Biochemist: The target is a zinc-ribbon domain-containing protein from a marine sediment metagenome: MKCPECEKAGLKSTIYDPGGYFITAMCVQSFWDEDGKRHVHDGNWRTKSYSCSNGHRWSESWRPKCPTCGKGGERKIINHNAAPL

The starting antibody Fv, numbered sequentially along each chain, is: VH: DVQLQESGPSLVKPSQTLSLTCSVTGDSISSGNSSWIRKFPGNRLEYMGYVYSKGTLYYNPSLKSRISITRDTSKNQYYLDLNSVTTEDTATYYCANGGLRYWGQGTLVTVSA VL: DIVLTQSPATLSVTPGNSVSLSCRASQSLGIDLHWYQQKSHESPRLLIKYVTQLLSGIPSRFSGSGSGTDFTLSINSVETEDFGMYFCQQSARQLTTFGGGTKLEIK

All structures and binding effects here are computed predictions, not experimental measurements.

With the starting design as the template, would light S91W + Q94Y hurt the binder's grip?

Structural biologist: Yes, predicted binding is far weaker. In the template, light S91 lies against target M26 and light Q94 against target F22. The variant has no reliable pose, so its contacts can't explain the loss, and neither substitution can be singled out. The template stays.

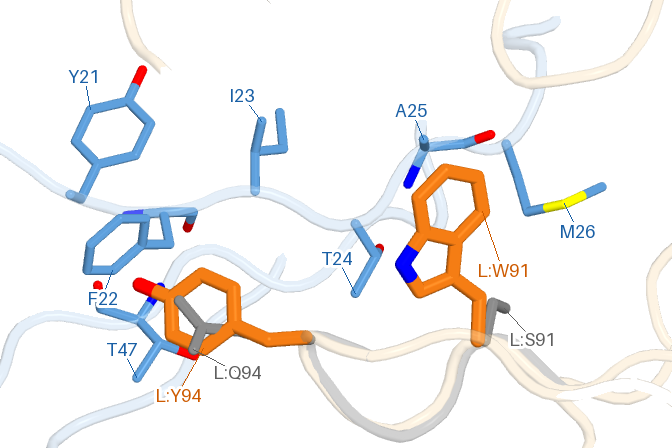
Light S91W + Q94Y laid onto the template's pose, with old side chains gray, new ones orange, and target residues, including F22, M26 and T47, blue. Each close-up shows one of several predicted models, with close polar atoms joined by dashes; only those that persist from model to model count as bonds in the text.

Biochemist: Is heavy Y50I + light S91Y neutral for binding?

Structural biologist: No, it's predicted to be very detrimental. Heavy Y50 hydrogen-bonds to the backbone of target I23 and rests against target I23 and A25. Isoleucine has no hydroxyl for that bond, a plausible cost. But the light residue beside target M26 changes too, and the new contacts are uncertain.

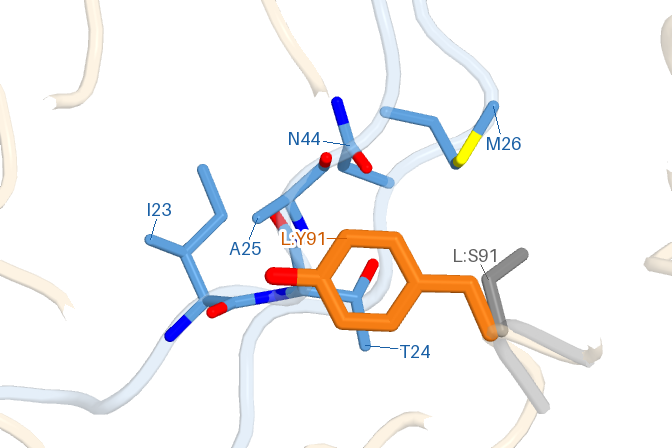
Light S91Y overlaid on the template's pose, near target T24, A25 and M26.

Biochemist: Should heavy Y50I + R101M bind worse than the template?

Structural biologist: Yes, it's expected to bind worse. The tyrosine goes again, along with the arginine that leans on target C27, and the complex can't be placed confidently. Two losses sharing heavy Y50I suggest that the tyrosine matters, though neither isolates it.

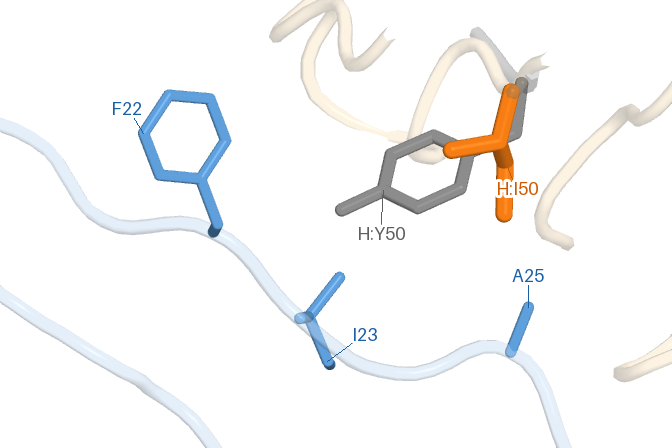
Heavy Y50I on the template's pose, with target F22, I23 and A25.

Biochemist: Does heavy L57P + G98A improve binding?

Structural biologist: No, modelled binding declines sharply. Heavy L57 only grazes target F22, as heavy G98 does target C27, so those contacts explain little, and no dependable new pose emerges. Adding proline and removing glycine both restrict the backbone, which might distort these loops.

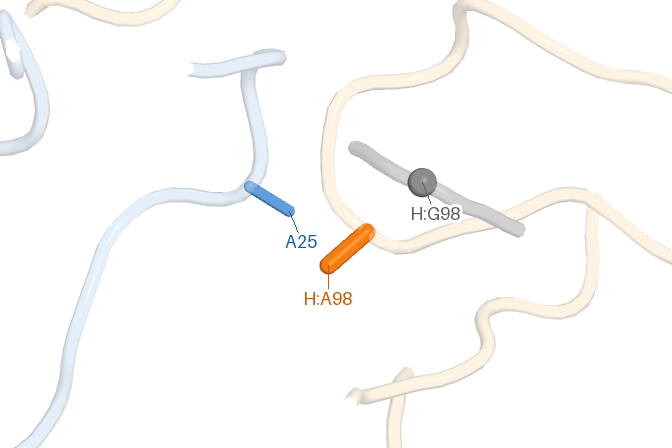
Heavy G98A on the template's pose, near target A25.

Biochemist: Would heavy S35T + G99R loosen the grip?

Structural biologist: Yes, greatly, in the prediction. Heavy S35 scarcely reaches target A25, but heavy G99 makes a backbone-to-backbone hydrogen bond with target C27. Arginine could make that bond in principle, though its long, charged side chain may be hard to fit so close to the target. Without a trustworthy pose, that is conjecture.

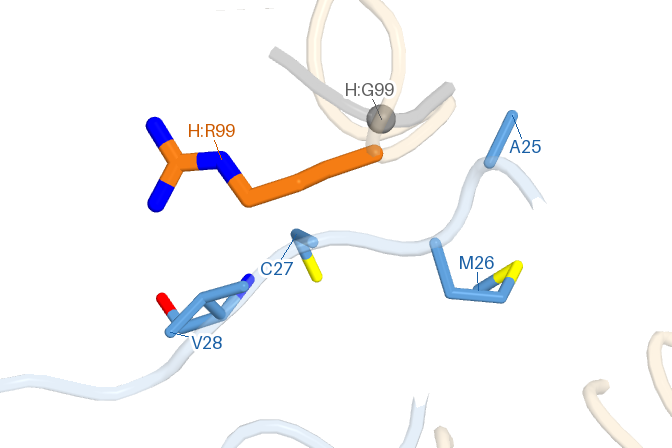
Heavy G99R on the template's pose, beside target A25, M26 and C27.

Biochemist: Is heavy G98K + G99L a neutral change?

Structural biologist: No, it's computed to be strongly detrimental. Both CDR-H3 glycines beside target C27 acquire bulky side chains, whose positions are unresolved. I suspect this loop needs to stay small or flexible to lie along the target's backbone.

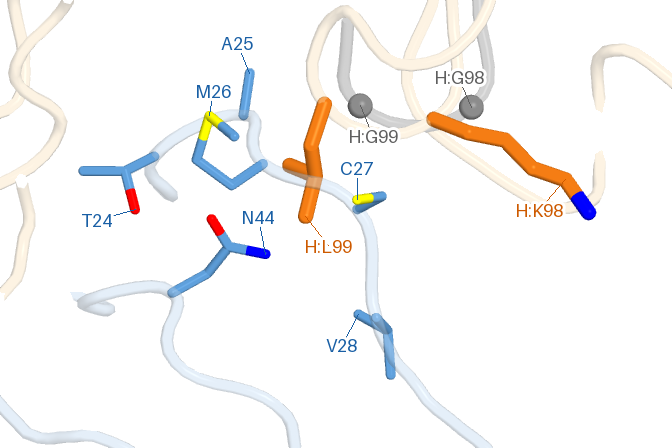
Heavy G98K + G99L on the template's pose, with target A25, M26, C27 and N44.

Biochemist: Should heavy N33S + light A92F bind worse than the template?

Structural biologist: No, it should bind about the same. Heavy N33 sits against target A25, which the shorter serine only brushes. Light A92 hardly meets target W45 and K76, whereas F92 packs against K76 and makes a backbone hydrogen bond to it. A loss and a gain may cancel. Neither substitution is kept.

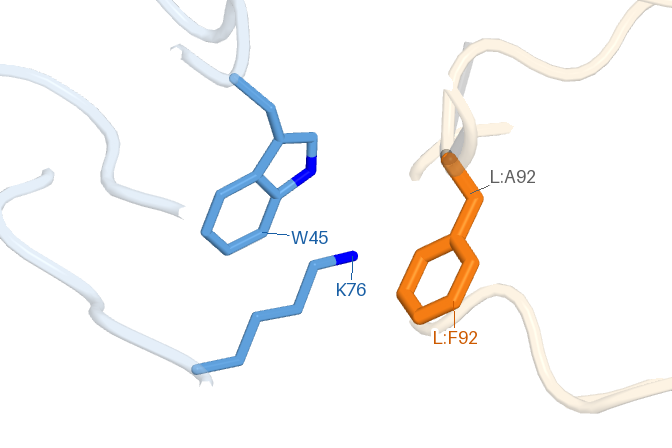
Light A92F with target W45 and K76.

Biochemist: Is binding improved with light S91A + Q94S?

Structural biologist: No, it's predicted to decline. The serine against target M26 loses its hydroxyl, and the glutamine against target F22 gives way to something shorter. The smaller side chains may cover these hydrophobic residues less well, but the pose is too uncertain to confirm that.

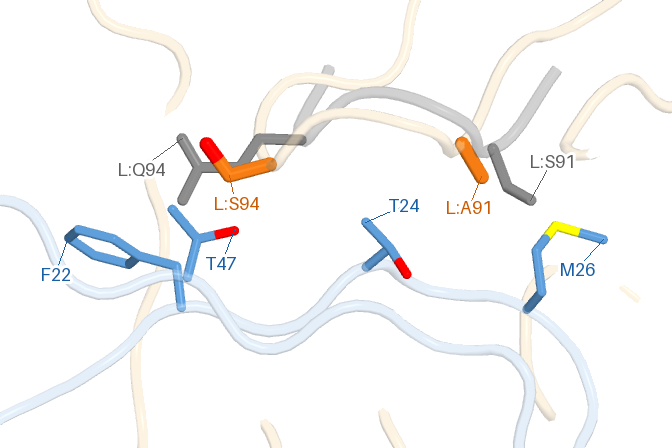
Light S91A + Q94S with target F22, T24, M26 and T47.

Biochemist: Would heavy T56F + light D32E weaken the binder's hold?

Structural biologist: Yes, modelled binding weakens. Heavy T56 has no consistent target contact, while light D32 hydrogen-bonds to target W45 and forms a salt bridge with target R63. Glutamate keeps the charge, but its extra carbon could misalign both interactions. The new arrangement is unclear, and the phenylalanine may share the blame.

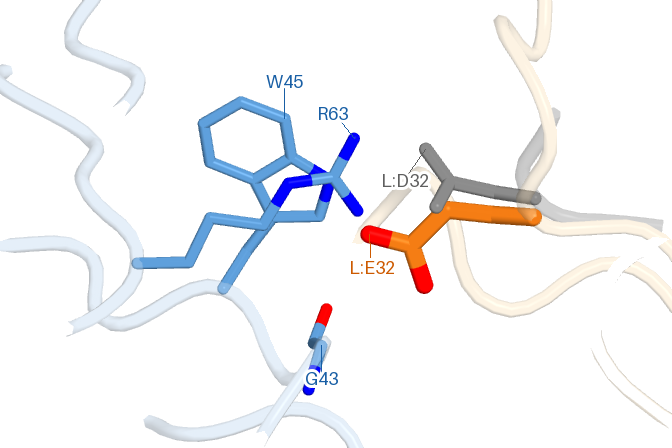
Light D32E on the template's pose, with target G43, W45 and R63.

Biochemist: Is light R93W + Q94Y neutral as far as binding goes?

Structural biologist: No, it's predicted to be beneficial, and this variant becomes the template. Light R93 puts a positive charge near target K76, which is also positive. Tryptophan removes that pairing and spreads over target T47, S59, I78 and H80. Light Y94 keeps the contact with target F22 and adds target T47.

Less repulsion and broader aromatic packing probably outweigh two losses: heavy Y50's contact with target A25, and light Y50's hydrogen bond to the backbone of target G43. The credit belongs to the pair, since neither substitution is tested alone.

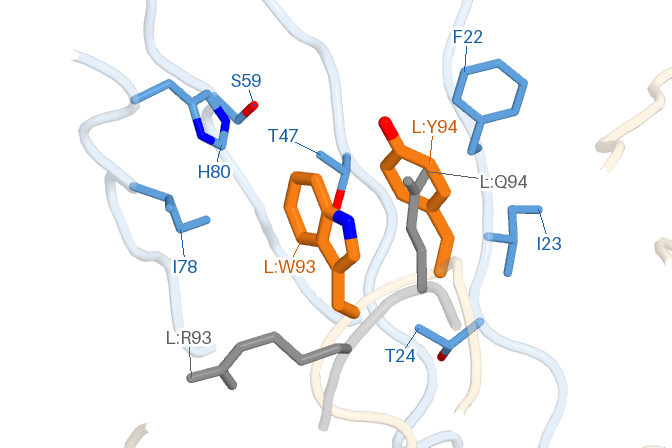
Light R93W + Q94Y with target F22, T47, S59, I78 and H80.

Biochemist: Should heavy G98A + light H34F bind worse than this new template?

Structural biologist: Yes, it's expected to be far worse, with no convincing pose. Light H34 touches target M26. Phenylalanine generally suits methionine, but it is larger than histidine and lacks its polar nitrogens. Heavy G98, at the edge of target C27, has now been replaced in three badly losing rounds, though always alongside another substitution.

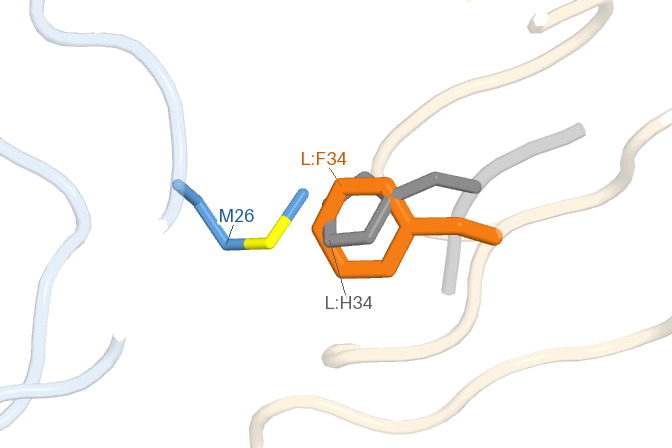
Light H34F with target M26.

Biochemist: Does heavy Y50W + light Y94K improve on the template?

Structural biologist: No, computed binding falls steeply. Tryptophan can't put a hydroxyl where heavy Y50 bonds to the backbone of target I23, and lysine lacks the flat ring that light Y94 sets against target F22 and T47. Either could be responsible, as the new contacts can't be assigned.

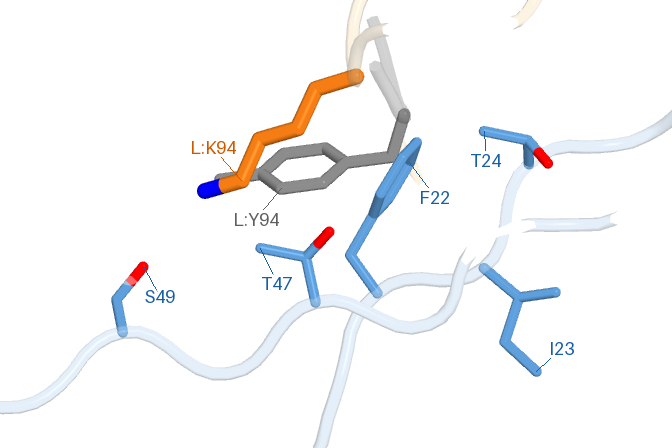
Light Y94K with target F22, T47 and S49.

Biochemist: Would light K49I + S91W hurt the grip?

Structural biologist: No, it's predicted to improve it, and both substitutions join the template. Light K49, in the framework, only skims target C27 and Q29, while isoleucine settles against Q29. Light S91 meets target M26, while tryptophan covers target T24, A25 and M26. Fuller burial of this loop is a likely benefit.

Elsewhere, heavy Y50 gains packing with target F22 and A25, and light L46 with target M26. Light W93 loses target S59 and H80, and light A92 loses a backbone hydrogen bond to target K76.

Light W91 and Y94 are the very pair that fares so badly in the first round. They now come with light W93 and I49, so their value seems to depend on one or both of those.

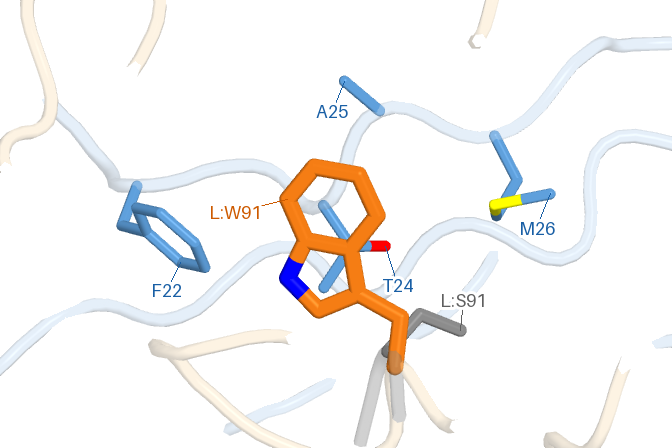
Light S91W with target F22, T24, A25 and M26.

Biochemist: Is heavy G99D + light W93L neutral?

Structural biologist: No, it's very detrimental in the prediction. Aspartate brings a charge to where heavy G99 bonds with the backbone of target C27, and burying it could be costly. Leucine offers target T47 and I78 less surface than light W93 does. Both are inferences, because the variant has no well-defined pose.

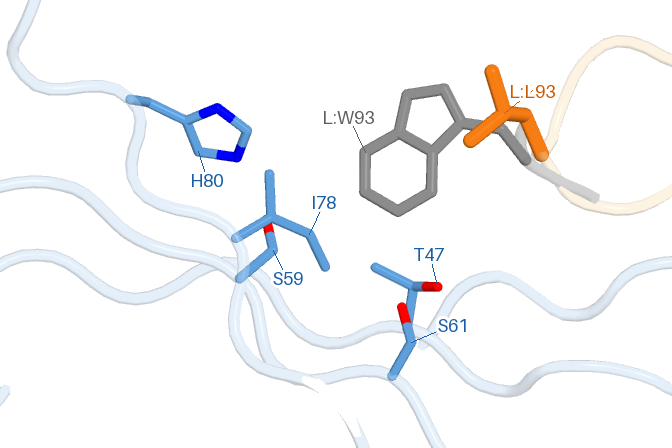
Light W93L on the template's pose, with target T47, S59, I78 and H80.

Biochemist: Should heavy G99Y + light Y94V bind worse than the template?

Structural biologist: Yes, predicted binding is far worse. Heavy Y99 keeps the backbone bond to target C27 and even adds packing against target A25, M26 and C27. Light V94 still meets target F22 and T47, but lacks the hydrogen bond that Y94 makes to target S49 in this template. Light W93 loses target T47, while light A92 regains its backbone bond to target K76.

These contacts don't fully explain so large a drop. Disturbed CDR-L3 packing or strain around heavy Y99 may contribute.

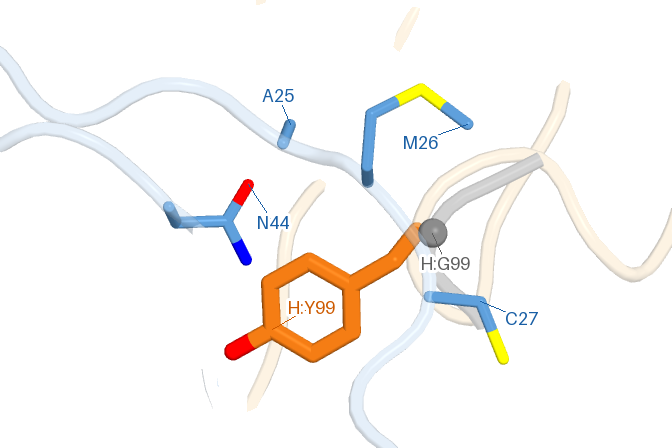
Heavy G99Y with target A25, M26, C27 and N44.

Biochemist: Which design comes out best overall?

Structural biologist: The one carrying light K49I + S91W + R93W + Q94Y, with the heavy chain unchanged. It's predicted to bind far better than the start, with moderate confidence in the modelled interface.

Its sequence is: VH: DVQLQESGPSLVKPSQTLSLTCSVTGDSISSGNSSWIRKFPGNRLEYMGYVYSKGTLYYNPSLKSRISITRDTSKNQYYLDLNSVTTEDTATYYCANGGLRYWGQGTLVTVSA VL: DIVLTQSPATLSVTPGNSVSLSCRASQSLGIDLHWYQQKSHESPRLLIIYVTQLLSGIPSRFSGSGSGTDFTLSINSVETEDFGMYFCQQWAWYLTTFGGGTKLEIK

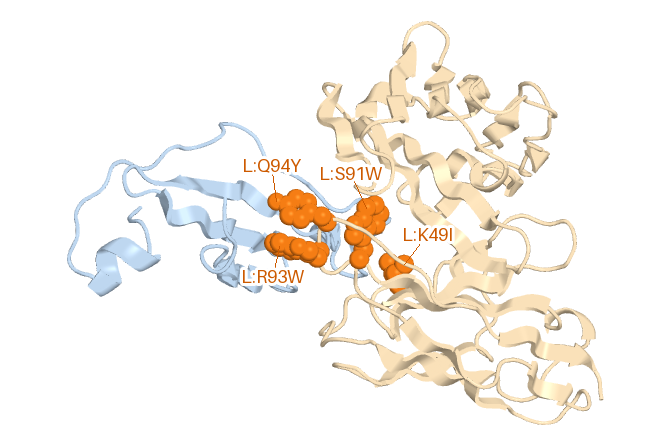
The whole final complex, with the target pale blue, the binder pale orange, and the side chains of light K49I + S91W + R93W + Q94Y as orange spheres.

Biochemist: So what does this target want from a binder?

Structural biologist: The predictions favor broad coverage of the target loop from F22 to C27 and the nearby strands. That means an aromatic CDR-L3: light W91 over target T24 to M26, light W93 on target T47 and I78, and light Y94 on target F22 and T47, hydrogen-bonded to target S49. Light I49 adds a nonpolar contact with target Q29. These gains come in pairs and may not transfer singly.

They also favor keeping heavy Y50 for the backbone of target I23, light H34 against target M26, the short, acidic light D32 for target W45 and R63, and glycines at heavy 98 and 99 beside target C27. They argue against enlarging those glycines, shrinking the CDR-L3 aromatics, or leaving a positive charge at light 93 near target K76, though each warning rests on paired substitutions.